Designing a minibinder against a thermonuclease family protein

The target is a thermonuclease family protein from Oleomonas cavernae.

Target sequence: MLAVFEPGPPTPPGAVVGRASVVDGDTIEIHGERIRMFGIDAPESGQLCQDAKGSDYRCSQQAANHLDGLIGWSTVSCEGSERDRYGRLIATCTARGQDLSEKMVRDGWAMAFTRYSSRYVGAEAAAKAAGNGIWTGSFTPPWEWREAHR

Starting minibinder: EMTLREFLARSYDEMRAEFEALYAAGDDEGLDRFFRRMSGDPMVDAHLGDPLEELERLWKARR

A model of the two together, with the target as the first chain:
Amino acid sequence: MLAVFEPGPPTPPGAVVGRASVVDGDTIEIHGERIRMFGIDAPESGQLCQDAKGSDYRCSQQAANHLDGLIGWSTVSCEGSERDRYGRLIATCTARGQDLSEKMVRDGWAMAFTRYSSRYVGAEAAAKAAGNGIWTGSFTPPWEWREAHR
Amino acid sequence: EMTLREFLARSYDEMRAEFEALYAAGDDEGLDRFFRRMSGDPMVDAHLGDPLEELERLWKARR
């Protein structure tokens, strides 16, 4: 029985495919390439959220752990055409046929960044209605947290 | 639909106009609030941080 090796399609400019390591809830790294996931904003590393009882917890760590679990052992494919001033590719990333930004928002571990895109507004509304992730309690939006902790 | 590059160019034009109005008015409290807001926005920090840092240096140098 001859096994046929089928190489994947050529990576278009700005596309990155491979095993990913999680940097934080909205940033991953593939083959040394830092990738900022499109359209979302996750809790900052110094940021605390409050659970349903009002107790503090490390929501940034929970968000990073959640993203790691979504990826698991899967190959991640990231597609985008722009880089930011830190050299990160701004990309829509998929794993197991799912948009990772959409899942992070729907599961309540990132907010939709609506200033730029309305793509994830529906996922955020669903997460809020279900009480998923950070919506189980209270929190400061990450952009407001950064503003206050300048 | 609008590309990221087009969005960023328009966003910078809007922010620069706001800076210029506050700077011409000598509104230092307004400028402090302006730069705090800019530093919180992940899109602004990631893409527009360098030119906005130049504007902040201009403001602080006049003092």

Every structure and binding effect here is predicted by computer rather than measured.

Step 1. The starting design takes A21R and D45E. A21, in helix 1, has no lasting target contact, while D45, in helix 3, forms a salt bridge with target R85 and hydrogen-bonds to target Y86. The predicted verdict is an improved binder, which becomes the template for further mutations. E45 keeps the same contacts and R21 adds none. Glutamate's extra reach may help, but neither mutation can be credited alone.

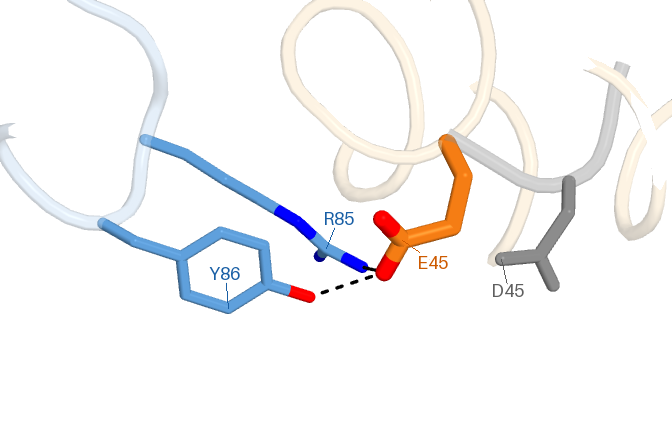
D45E beside target R85 and Y86, with the old side chain gray, the new one orange and target residues blue. Each close-up shows one of several predicted models, with close polar atoms joined by dashes; the text goes by what most predictions agree on, which may be fewer bonds.

Step 2. F7W enlarges a ring resting against target R115 and Y116, and E53Q neutralizes a salt-bridge partner of target R85. The computed result is a large loss of binding relative to the template. No reliable pose emerges, so crowding by tryptophan and the missing charge are only possible causes.

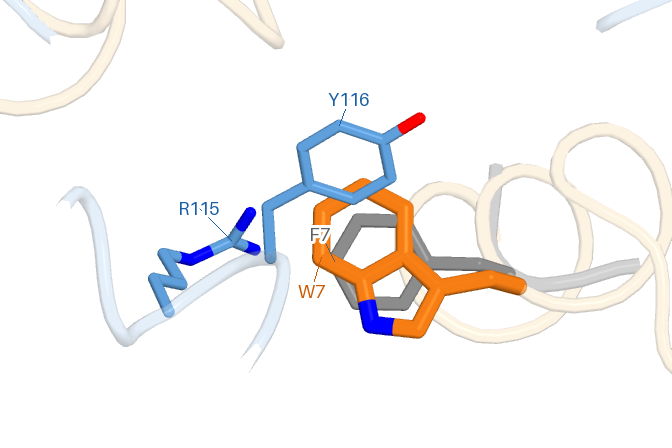
F7W overlaid on the template's pose, with target R115 and Y116.

Step 3. R16M replaces an arginine touching target L2, and D50S removes another carboxylate paired with target R85. In this model, the pair appears to leave the design far worse at binding. It cannot be placed with confidence, perhaps because serine cannot replace the charge pairing.

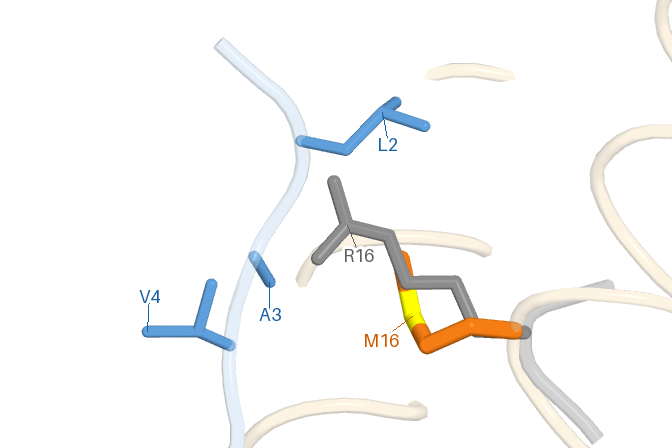
R16M overlaid on the template's pose, with target L2, A3 and V4.

Step 4. R5P comes with R36L. Binder R5 touches target P7, hydrogen-bonds to the target's G8 backbone and pairs with its E82, while binder R36 lies against target R150. The mutant should bind far less avidly than the template. Its placement is uncertain. Proline cannot supply arginine's polar contacts and may also distort helix 1.

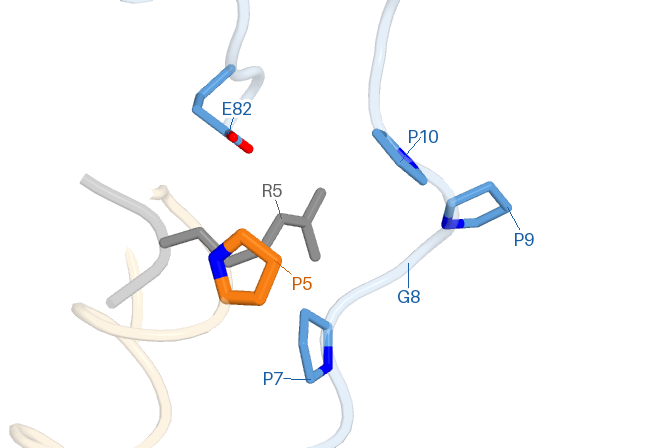
R5P overlaid on the template's pose, with target P7, G8 and E82.

Step 5. M15Q alters a residue that only grazes target R115, and H47V removes a ring lying against target D84 and I90. When the pair is modeled, the complex is strongly destabilized. There is no dependable structure to inspect, but short, branched valine may fill that space poorly and is less suited to a helix.

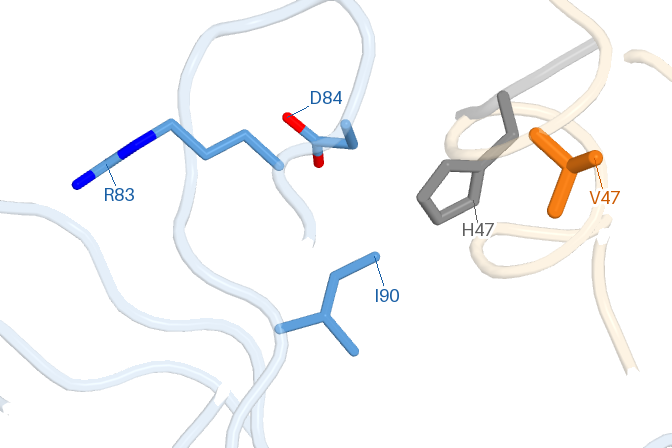
H47V with target R83, D84 and I90.

Step 6. L8M changes a leucine touching target F5, and M43W changes a methionine nestled against target F113 and Y116. The variant is predicted to bind much less tightly than the template. It finds no convincing pose. Tryptophan may be too bulky for a site that flexible methionine fits, though L8M could contribute.

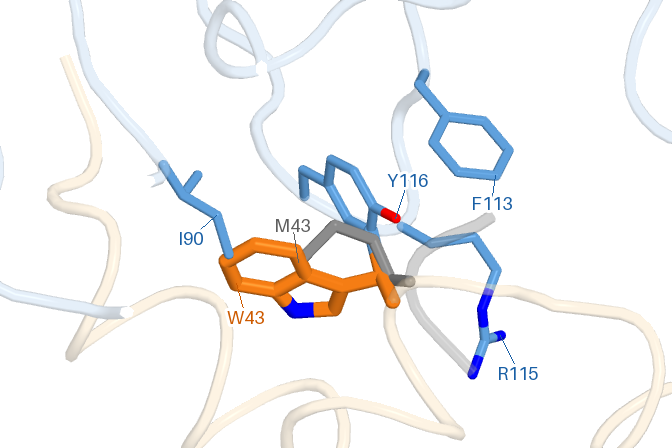
M43W with target I90, F113, R115 and Y116.

Step 7. R36Y replaces the binder arginine beside target R150, and E45K reverses the charge facing target R85 and Y86. The predicted verdict is a severely impaired binder. Its position is unresolved, but repulsion between lysine and target R85 is a plausible cause. Binder R36 also changes in step 4, so its loss may matter too.

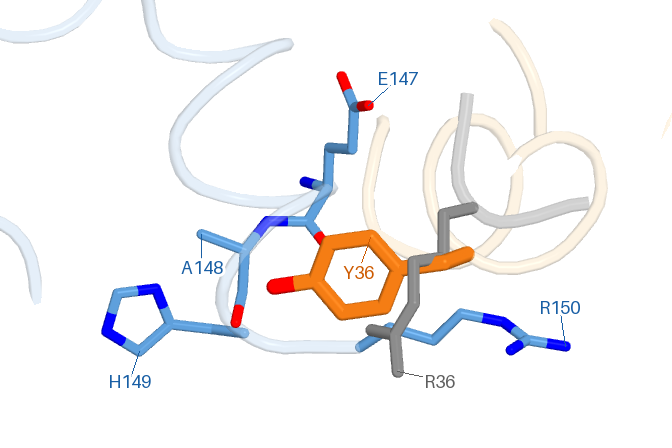
R36Y overlaid on the template's pose, with target E147, A148, H149 and R150.

Step 8. H47F, on its own, revisits the histidine against target D84 and I90. The computed result is a gain in binding, and this becomes the template. F47 keeps those neighbors and adds target E82 and R83, while binder M43 now reaches target R36. A larger, less polar ring probably covers this surface better, which also fits the result with valine in step 5.

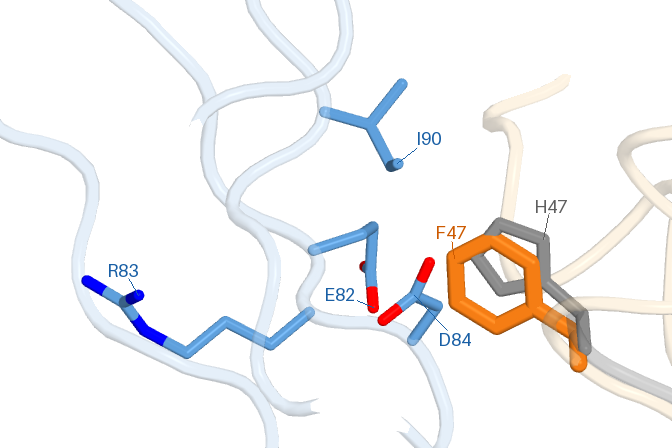
H47F with target E82, R83, D84 and I90.

Step 9. L8N puts a polar amide in place of the leucine on target F5, and E54S shortens a side chain touching target A3. In this model, the design appears much worse at binding. No trustworthy pose results. Both mutations may loosen the hold on the target's largely hydrophobic N-terminal segment.

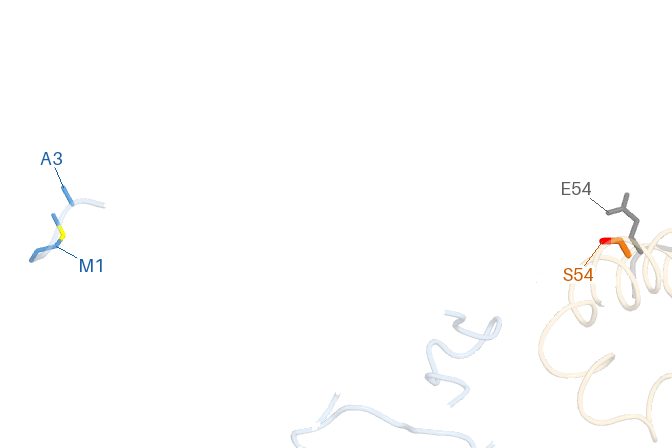
E54S with target M1 and A3.

Step 10. L58S swaps a leucine touching target L2 for a small polar residue. The mutant should bind about as well as the template, which stays unchanged. S58 has no persistent target contact, and the backbone hydrogen bond from binder F35 to target R150 disappears, suggesting that both contacts are dispensable here.

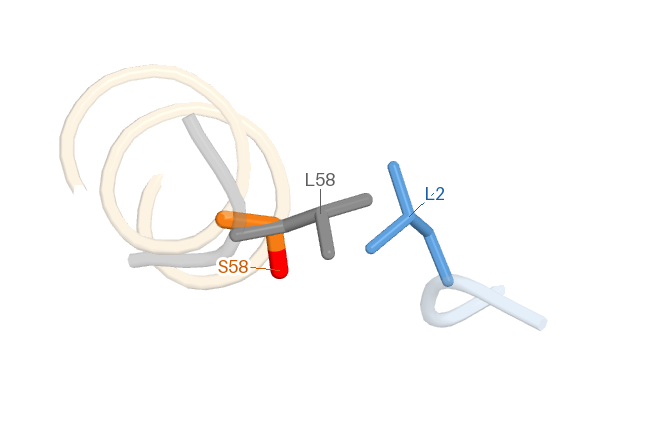
L58S with target L2.

Step 11. K60E reverses a charge near the end of helix 3 that has no regular partner on the target. When it is modeled, the complex is destabilized. E60 finds no partner either, and binder M43 loses touch with target R36. The effect seems indirect, perhaps because negative charge is unfavorable near a helix's C-terminus.

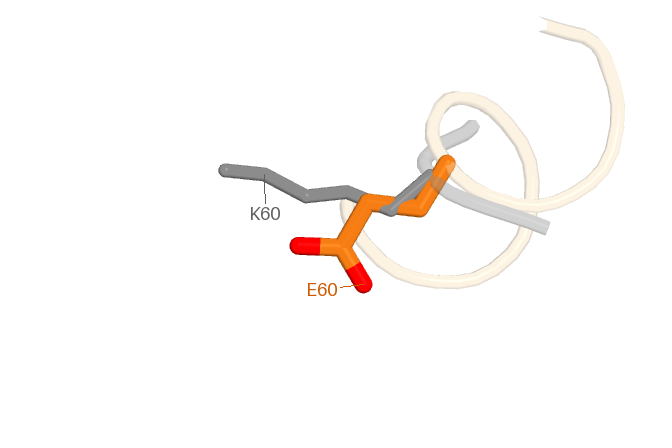
K60E, with no target residue close enough to draw.

Step 12. Y23F removes the hydroxyl from a helix 1 tyrosine that makes no sustained target contact. The variant is predicted to bind less tightly than the template. F23 also stays off the target, so the contacts do not explain the loss.

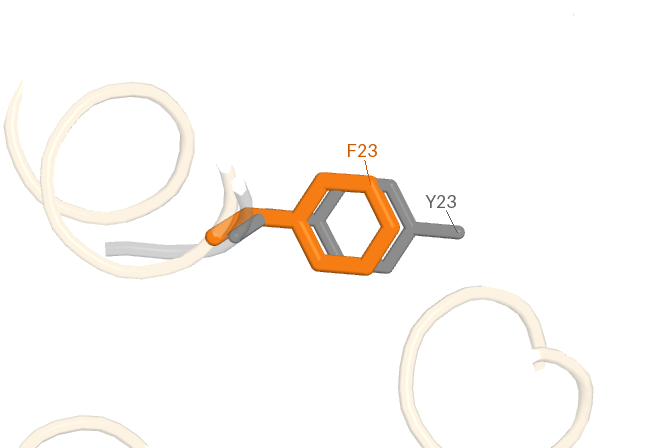
Y23F, with no target residue close enough to draw.

Step 13. R16Q is paired with L48Y. Binder R16 touches target L2 and hydrogen-bonds to the target's A3 backbone, and binder L48 rests on target F5. The predicted verdict is an impaired binder. Q16 merely brushes target M1, and Y48 disengages. Binder S11 gains a hydrogen bond to target R115, but binder L8, F35 and E53 lose their links to target F5, R150 and R85, respectively. Disturbing the N-terminal contacts may shift the wider interface.

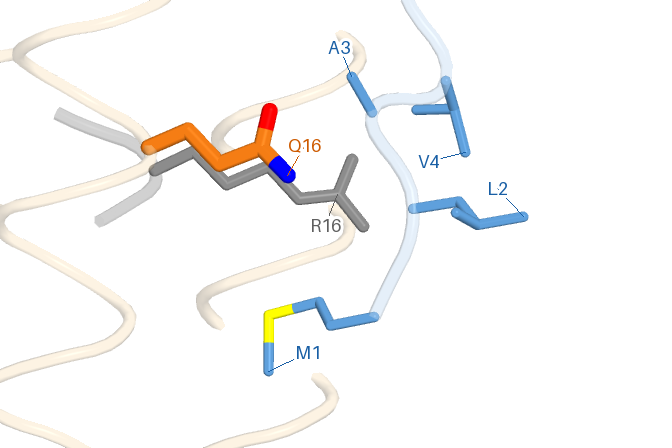
R16Q with target M1, L2, A3 and V4.

Step 14. P42G removes a proline seated against target F113 and R146, and E45Y replaces the glutamate bonded to target R85 and Y86. The computed result is a loss of binding relative to the template. G42 only skims target R146, and Y45 hardly meets target R85 and Y86. Binder L4 gains a backbone hydrogen bond to target Y116, while binder M43 leaves target R36. The lost salt bridge and proline packing are both likely contributors.

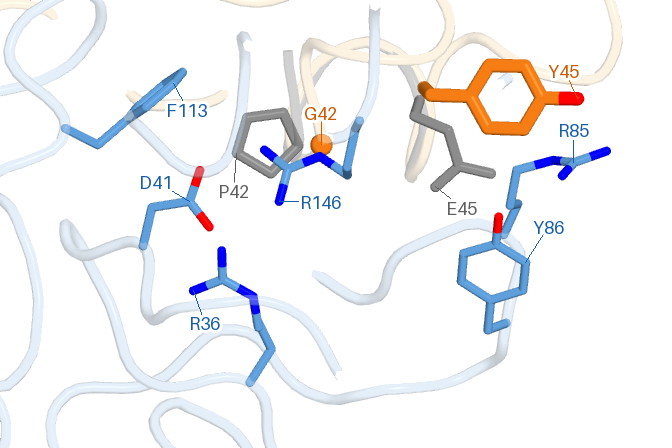
E45Y and P42G with target R85, Y86, F113 and R146.

Step 15. Y23F returns, now with M38A in helix 2. Neither original residue makes lasting contact with the target. In this model, the pair appears to leave the design far better at binding, and it becomes the template. The new residues also stay off the target, but binder L4 gains target F38, binder S11 hydrogen-bonds to target R115, and binder L8 leaves target F5. Since Y23F alone is unfavorable, M38A makes the difference, at least alongside F23. The smaller side chain may let the helices settle differently.

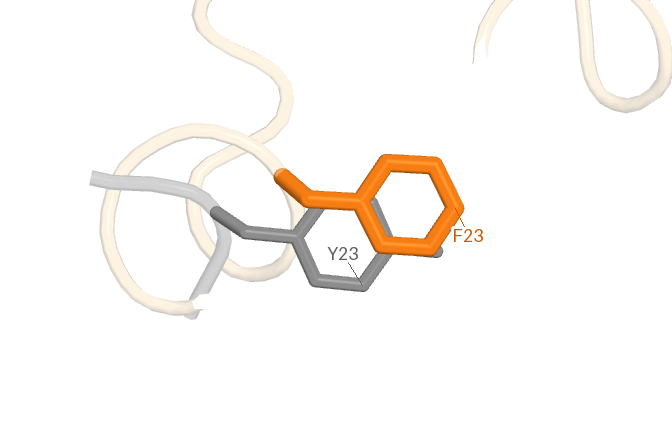
Y23F, with no target residue within drawing range.

Step 16. A9V enlarges an alanine lying against target F5. The mutant should bind far less avidly than the template. V9 touches target P7 as well as F5, but binder S11 loses its hydrogen bond to target R115, and binder M43 parts from target I90. The extra bulk may push helix 1 out of position, costing more than the added contact brings.

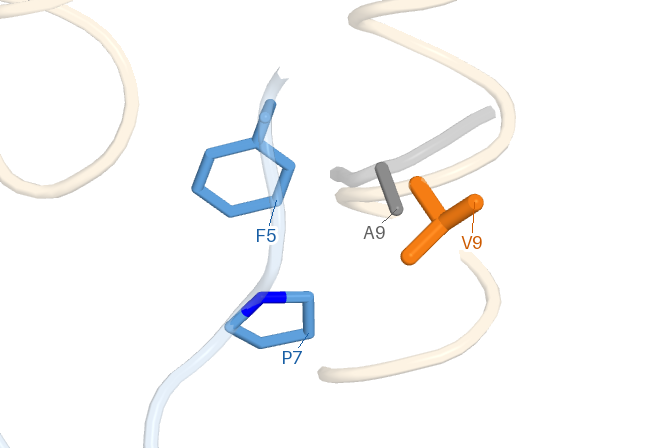
A9V with target F5 and P7.

Step 17. P42N replaces the proline on target F113 and R146, and L55F enlarges a leucine on target L2. When the pair is modeled, the complex is greatly destabilized. N42 keeps target R146 and hydrogen-bonds to target R36, but gives up target F113. F55 still touches target L2, and the bond from binder S11 to target R115 is lost. As in step 14, proline's fit and rigidity may be missed, though neither step isolates it.

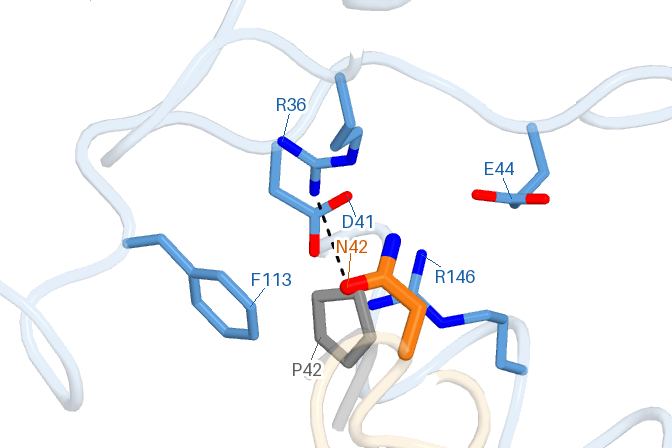
P42N with target R36, D41, F113 and R146.

The best design overall comes from step 15. It carries A21R, Y23F, M38A, D45E and H47F, and is predicted to bind far better than the starting design, with a confidently modeled interface.

Final sequence: EMTLREFLARSYDEMRAEFERLFAAGDDEGLDRFFRRASGDPMVEAFLGDPLEELERLWKARR

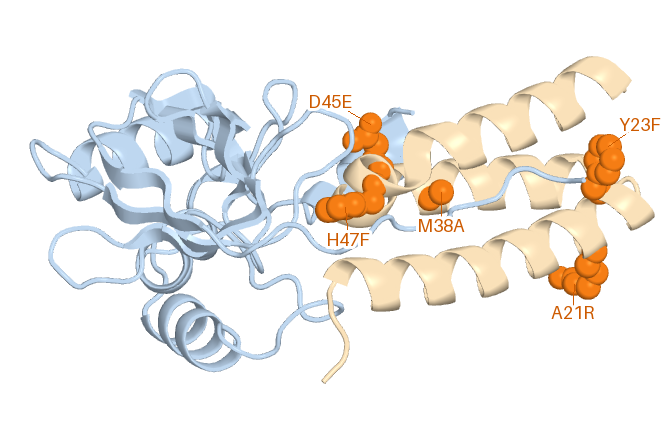
The final complex, with the target pale blue, the binder pale orange and side chains that differ from the start as orange spheres.

For this target, the predictions favor acidic residues at binder positions 45, 50 and 53, gathered around target R85. They favor phenylalanine at 47, against the target's E82 to D84 stretch and I90. Proline at 42 and flexible methionine at 43 appear to suit the surface around target F113 and Y116. Binder R5, D41 and E56 add salt bridges to target E82, R115 and R150, respectively.

In helix 1, the favored design has hydrophobic L4, F7 and L8 against target Y116, and a small alanine at 9 against target F5. Binder Y12, R16, L48 and L55 help hold the target's N-terminal segment. Away from the interface, the predictions prefer lysine to glutamate at 60, and favor F23 only when accompanied by A38.

They argue against added bulk at 9 and, less certainly because those mutations come in pairs, against tryptophan at 7 or 43, proline at 5, valine at 47, replacing binder L8, R16, R36 or P42, and removing negative charge near target R85.